Engineer: The target is a PH domain-containing protein from Pseudomonadota, possibly just one domain of it.

Its sequence: MSKLRLLQASAAADKAWMIEVRKLFGERDAGMARFHGRATGEPGTHLRELYDCYVKAQDAYDAR

The starting minibinder, 87 residues long: GDDDDLSEDEQEAFLKEQTKSFLNDTAPQLSEFFANGGRPYSKSVVARYKKHQQHFKNLVLELMDGDEDVEAFLDELFEAIIKLISN

Modelled complex:
């Protein structure tokens, strides 16, 4: 898979994850949640699913 | 090839959107850093910042064919930011 396609997948996963983070923490606090480690979510929640997808997409790019 | 997945116009739009997203993610954190008296962020926060910066740099360079001037600019900028928030 090309580098660009992997970057597109990472961007899409990041966007989906950050939409949920903004809903849960608010627009103002989303960056705090993201960079300070609060945005991973509890197991079984939609937030955790989105976080896991984001991590997998980044790992796929890094592994190439 | 696989680069045919996006037109030149689509690649430009993608770069613009990702640049806006990157700035929206990072600029408020820098503003908050200064508002809090410039206290260093923790190693884990800095690591998350570095990873986010690296991802954005990779995207920019892929879309700009590895332009050496762009790479040098981003390296200098990102290194300066990391030094600031980690010290």
């Amino acid at each position: 898979m090309s580098k660009l396609r992997l970057l597109q997948a990472s961007a899409a996963a990041d966007k989906a994850w950050m939409i949920e983070v903004r809903k849960l923490f608010g627009e103002r606090d989303a960056g705090m949640a993201r960079f300070h480690g609060r945005a991973t979510g509890e197991p079984g929640t939609h937030l955790r699913e989105l976080y896991d997808c984001y991590v997998k997409a980044q790992d796929a790019y890094d592994a190439r | 090839g696989d680069d045919d997945d996006l037109s030149e116009d689509e690649q430009e739009a993608f770069l613009k959107e990702q640049t806006k997203s990157f700035l929206n993610d990072t600029a408020p954190q820098l503003s908050e850093f200064f508002a809090n008296g410039g206290r260093p962020y923790s190693k884990s926060v800095v690591a998350r910042y570095k990873k986010h910066q690296q991802h954005f740099k990779n995207l920019v360079l892929e879309l700009m064919d590895g332009d050496e001037d762009v790479e040098a600019f981003l390296d200098e900028l990102f290194e300066a930011i990391i030094k600031l928030i980690s010290n």

What is the site like?

Analyst: It is mostly helical. Target Leu4, Leu7 and Ala11 offer a nonpolar stretch, Arg34, Phe35 and His36 form another patch, and Tyr61 adds an aromatic surface. All structures and outcomes here are computed rather than measured, with each effect reflecting how a predicted interface is rated.

Engineer: With the starting design as the reference, does the Asp5→Tyr/Asn58→Phe variant bind more tightly?

Analyst: No, predicted binding is essentially unchanged. Binder position 5 loses its salt bridge to target Arg5, but binder Asp4 forms one, which may compensate. Phe58 lies against target Tyr61, as asparagine does. The reference stays.

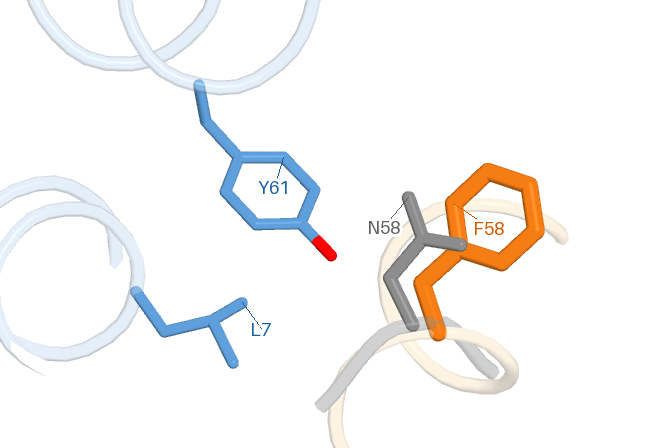
Asn58→Phe with target Leu7 and Tyr61, showing the old side chain in gray, the new in orange and target residues in blue. The close-ups each come from a single predicted structure, whose polar contacts are dashed; the text goes by what most predictions agree on, which may be fewer bonds.

Engineer: Which direction does affinity move with Glu32→Asp/Val45→Ile?

Analyst: Nowhere; it is predicted to stay put. Asp32 makes fuller contact with target Met32, and Ile45 meets target Phe35 and His36 just as valine does, while binder Tyr41 leaves His36. Neither substitution is kept.

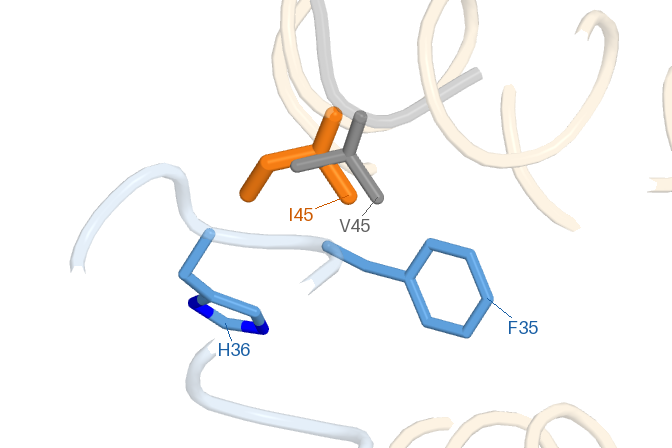
Val45→Ile with target Phe35 and His36.

Engineer: Does the binder do better with Tyr41→Gln?

Analyst: No, modelled binding is worse. This loop tyrosine rests on target His36, which glutamine only grazes. The ring probably supplies a broad surface that a flexible amide cannot.

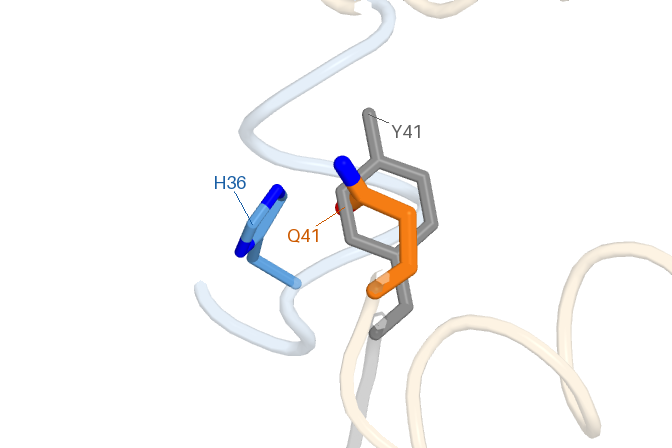
Tyr41→Gln with target His36.

Engineer: Could Asp5→His/Arg48→Ile give a tighter hold?

Analyst: No, a looser hold is expected. Arg48, in binder helix 2, lies against target Phe35 and hydrogen-bonds to its backbone. Isoleucine keeps only the packing. His5 also gives up the salt bridge to target Arg5, so either substitution could be responsible.

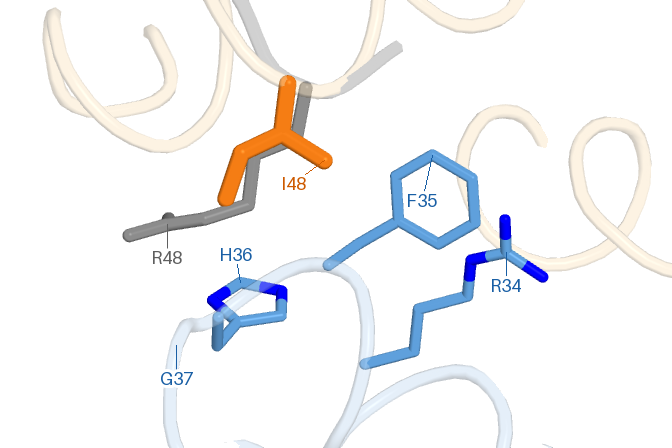
Arg48→Ile with target Arg34, Phe35, His36 and Gly37.

Engineer: Does Arg48→Gln/Tyr49→His cost us anything?

Analyst: Yes, some predicted binding is lost. Gln48 only brushes target Phe35 and misses its backbone, perhaps because it is shorter than arginine. His49 keeps tyrosine's contact with Phe35, though it may still share in the loss.

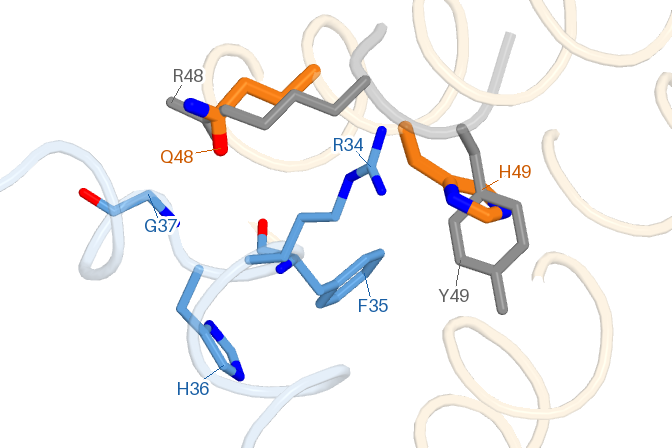
Arg48→Gln/Tyr49→His with target Arg34 through Gly37.

Engineer: Does the Gln29→Tyr/Arg48→Phe variant bind more tightly than the reference?

Analyst: No; computed binding is far weaker. In the reference, Gln29 of binder helix 1 touches target Gly31 and Phe35 and hydrogen-bonds to His36, so this variant replaces two hydrogen-bonding residues with bulky rings. It cannot be placed reliably on the target, leaving its contacts unknown.

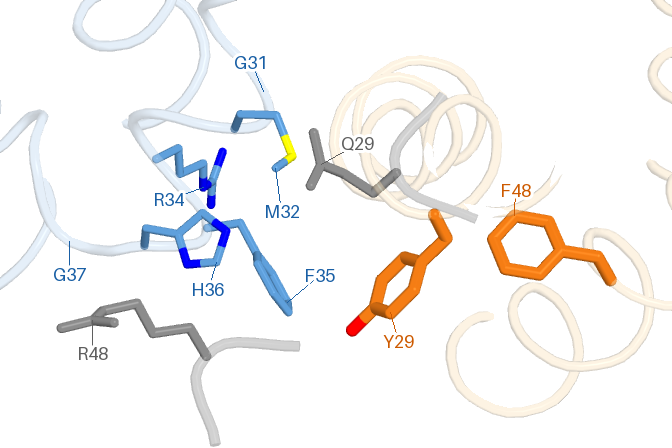
Gln29→Tyr/Arg48→Phe with target Gly31, Met32 and Arg34 through Gly37.

Engineer: Which way does affinity go with Glu68→Lys?

Analyst: Upward, in the prediction. Neither side chain at this helix 3 position makes lasting contact with the target. Binder His55 gains contact with target Leu7, but the contacts don't show how the charge reversal helps. Lys68 joins the reference.

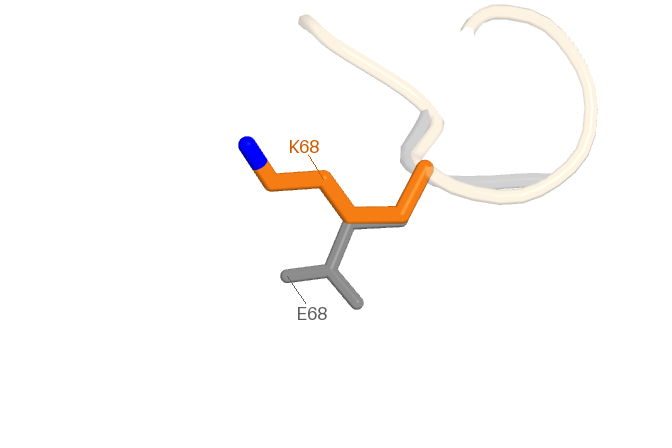
Glu68→Lys, with no target residue close enough to draw.

Engineer: Is binding better with Leu6→Tyr/Arg48→Gln?

Analyst: No, it is predicted to be far worse. In the reference, the binder's loop residue Leu6 touches target Gln8, and Arg48 engages target Phe35 and Gly37. The variant's position is too uncertain to say what replaces those contacts.

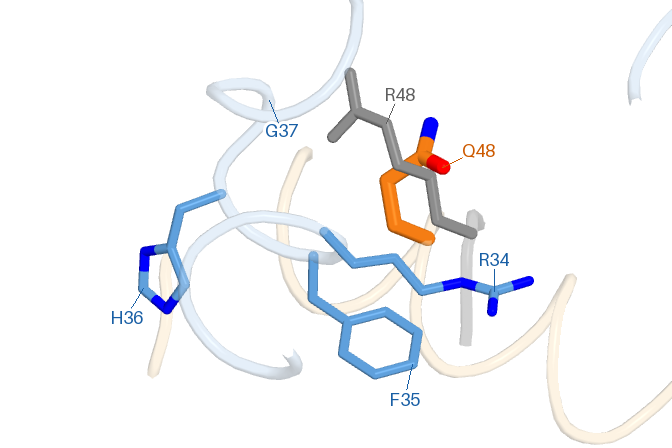
Arg48→Gln with target Arg34 through Gly37.

Engineer: Could Gln18→Val/Leu59→Phe tighten the hold?

Analyst: No, the modelled hold loosens. Val18, in helix 1, loses a glancing contact with target Ala11. In helix 2, Phe59 reaches Ala11 as well as target Leu7, while binder His55 moves from Leu7 to target Gln58. The ring may crowd this patch, although its effect isn't isolated.

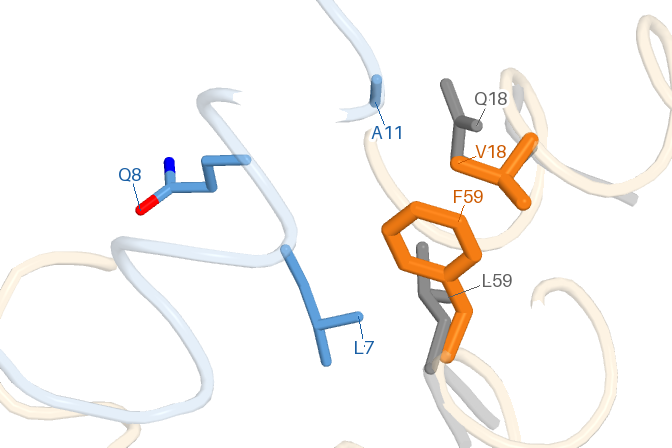
Gln18→Val/Leu59→Phe with target Leu7, Gln8 and Ala11.

Engineer: Is there a cost to Arg48→Val alone?

Analyst: Yes, a large loss of predicted binding, with no dependable arrangement of the complex. Here the effect belongs to position 48. Valine's short, nonpolar side chain cannot hydrogen-bond to the backbone of target Phe35, which suggests that arginine's reach and polar tip matter.

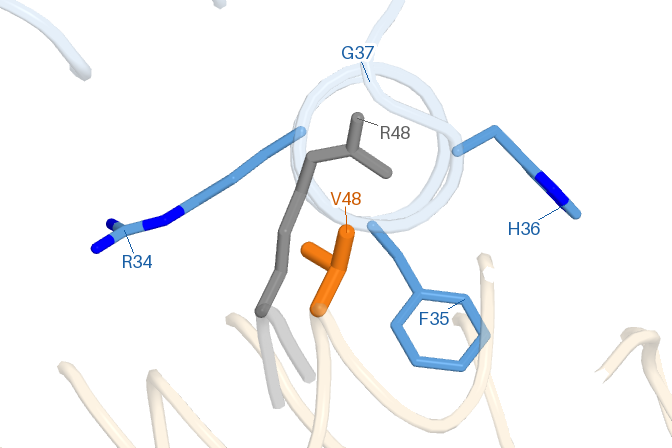
Arg48→Val with target Arg34 through Gly37.

Engineer: Does the Glu17→Pro variant bind more tightly?

Analyst: No; expected binding is weaker. Glu17's salt bridge to target Lys15 disappears, as does binder His55's contact with target Leu7. Proline also lacks a backbone amide hydrogen and may disturb helix 1.

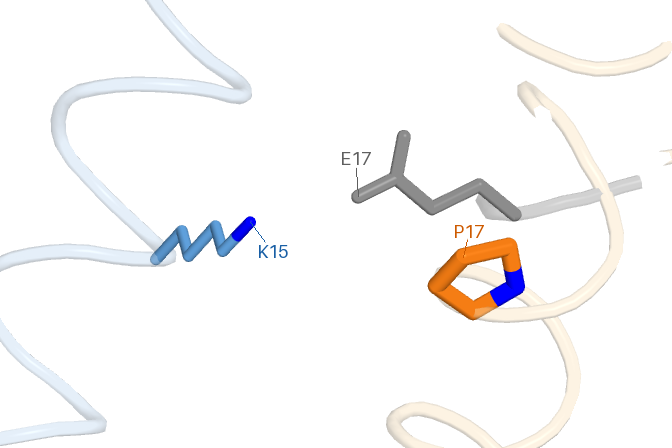
Glu17→Pro with target Lys15.

Engineer: Where does affinity move with Glu12→Arg/Tyr49→Ile?

Analyst: Predicted affinity rises. Ile49 sits against target Phe35, as tyrosine does, and binder position 12 has no persistent target contact either way. Elsewhere, binder Gln11 meets target Leu4, binder Gln29 and Tyr41 trade contacts with target His36 for Met32, and the bridge to target Lys15 is lost. A smaller nonpolar residue may let the interface settle differently, but neither substitution can be credited alone. Both enter the reference.

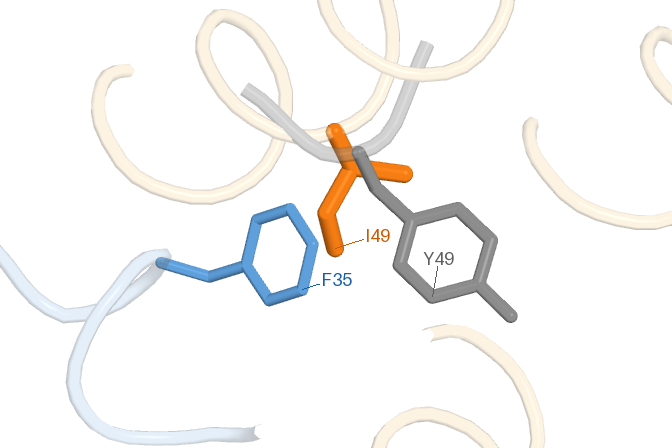
Tyr49→Ile with target Phe35.

Engineer: Does Asp4→Glu/Glu32→Tyr make binding better?

Analyst: No, worse, as modelled. Glu4 makes less contact with target Arg5 than aspartate does. Tyr32 lies against target Met32 and His36 but lacks glutamate's hydrogen bond to His36. Polar contacts form elsewhere, yet binder Leu6 and Gln11 leave target Gln8 and Leu4, which may outweigh them.

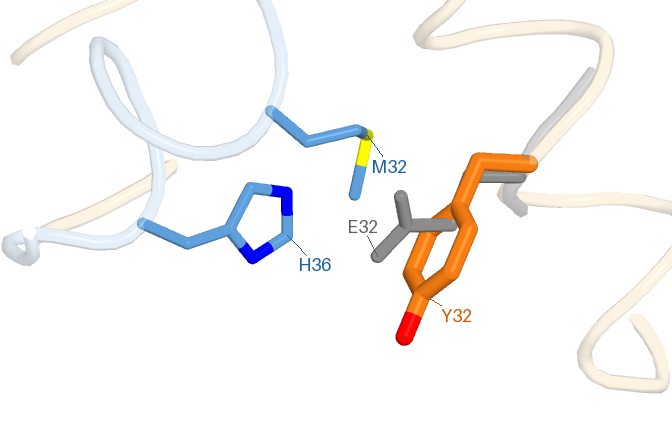
Glu32→Tyr with target Met32 and His36.

Engineer: Might Asp4→Asn/Leu59→Tyr give a firmer hold?

Analyst: No, the computed hold is much looser. Asn4 loses contact with target Arg5. Where leucine simply touches target Leu7, Tyr59 contacts Leu7 and Ala11 and hydrogen-bonds to their backbone. Packing is lost at target Gln8 and Met32, so the ring may gain its contacts at the expense of the wider fit, though Asn4 could also contribute.

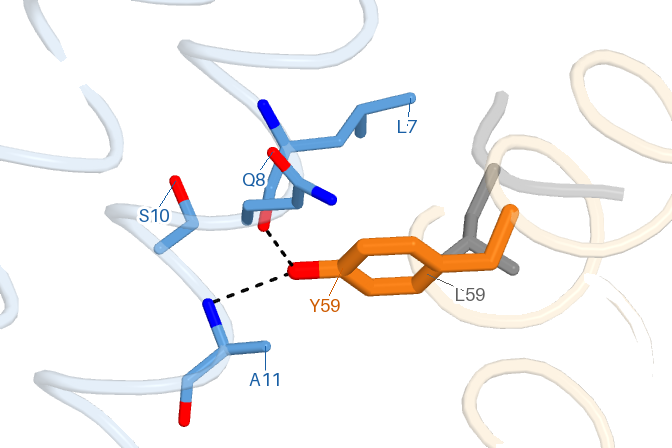
Leu59→Tyr with target Leu7, Gln8, Ser10 and Ala11.

Engineer: Do we give anything up with Ile49→Tyr/Met64→Phe?

Analyst: Yes, a great deal of predicted binding. The restored Tyr49 still meets target Phe35, and neither residue at binder position 64 steadily touches the target. Binder Tyr41 leaves target Met32, and binder His55 loses a hydrogen bond to target Ser10. Other contacts form, however, so the size of the drop is unexplained.

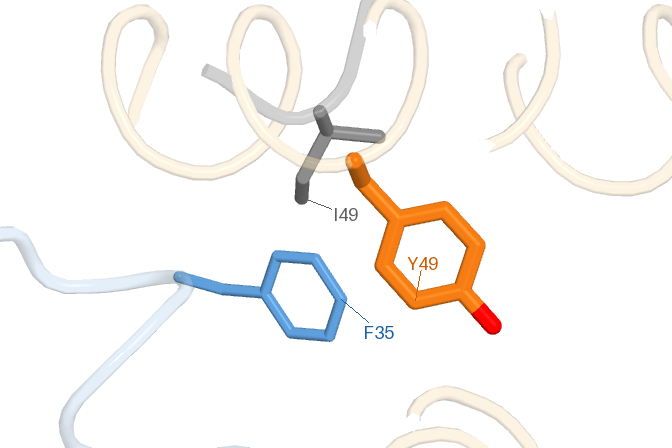
Ile49→Tyr with target Phe35.

Engineer: Does the Ser21→Ala/His55→Gln variant bind more tightly than the reference?

Analyst: Yes, it is predicted to bind more tightly. His55, in helix 2, hydrogen-bonds to target Ser10 and touches target Gln58. Gln55 instead packs against and hydrogen-bonds to both target Tyr54 and Gln58, plausibly because its flexible amide can donate and accept. The bridge to target Lys15 returns, while binder Leu59 leaves target Leu7. Binder position 21 has no stable target contact before or after, but alanine may steady helix 1, so either substitution could help. Both are kept.

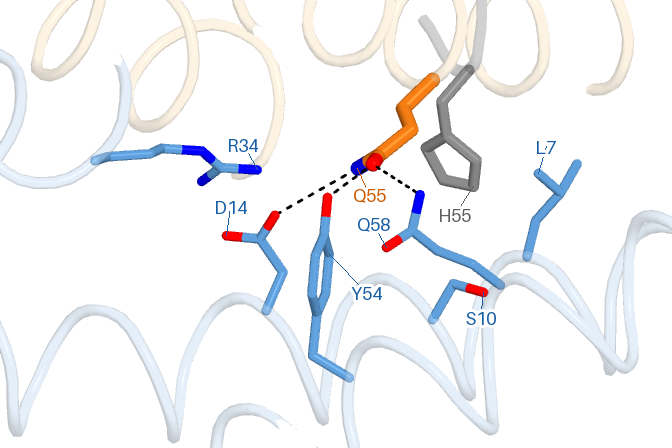
His55→Gln with target residues including Ser10, Tyr54 and Gln58.

Engineer: Which design is best overall?

Analyst: That one, carrying Glu12→Arg/Ser21→Ala/Tyr49→Ile/His55→Gln/Glu68→Lys. Its predicted binding is far better than the starting design's, and its interface is modelled with confidence.

Its sequence: GDDDDLSEDEQRAFLKEQTKAFLNDTAPQLSEFFANGGRPYSKSVVARIKKHQQQFKNLVLELMDGDKDVEAFLDELFEAIIKLISN

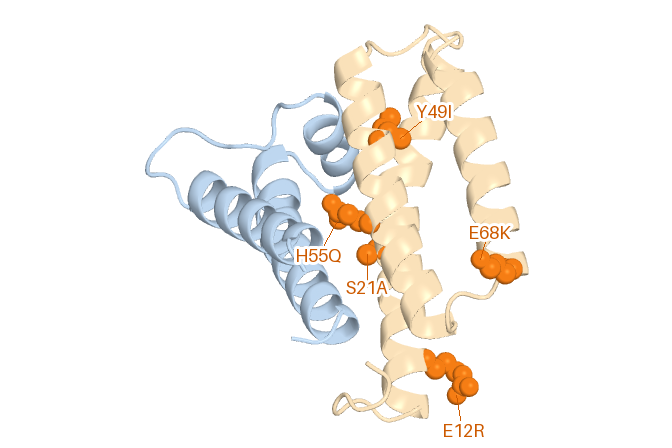
The final complex, with the target in pale blue, the binder in pale orange and side chains that differ from the start as orange spheres.

Engineer: What does this target want from a binder?

Analyst: The predictions favor surrounding target Phe35 with binder Asp25, Gln29, Val45, Arg48, Ile49 and His52, with Asp25 also pairing with target Arg34. The clearest preference is for arginine, a long hydrogen-bond donor, at 48, since every variant replacing it fares worse. They also favor an aromatic residue at binder position 41 and glutamate at 17, opposite target Lys15. An aliphatic residue at 49 and an amide at 55, facing target Tyr54 and Gln58, look useful, though each arrives with a second substitution. Lysine at 68 helps without a steady target contact.

They disfavor proline at binder position 17 and, on the evidence of paired substitutions, aromatic rings at 59, where extra contact with target Leu7 and Ala11 accompanies weaker predicted binding.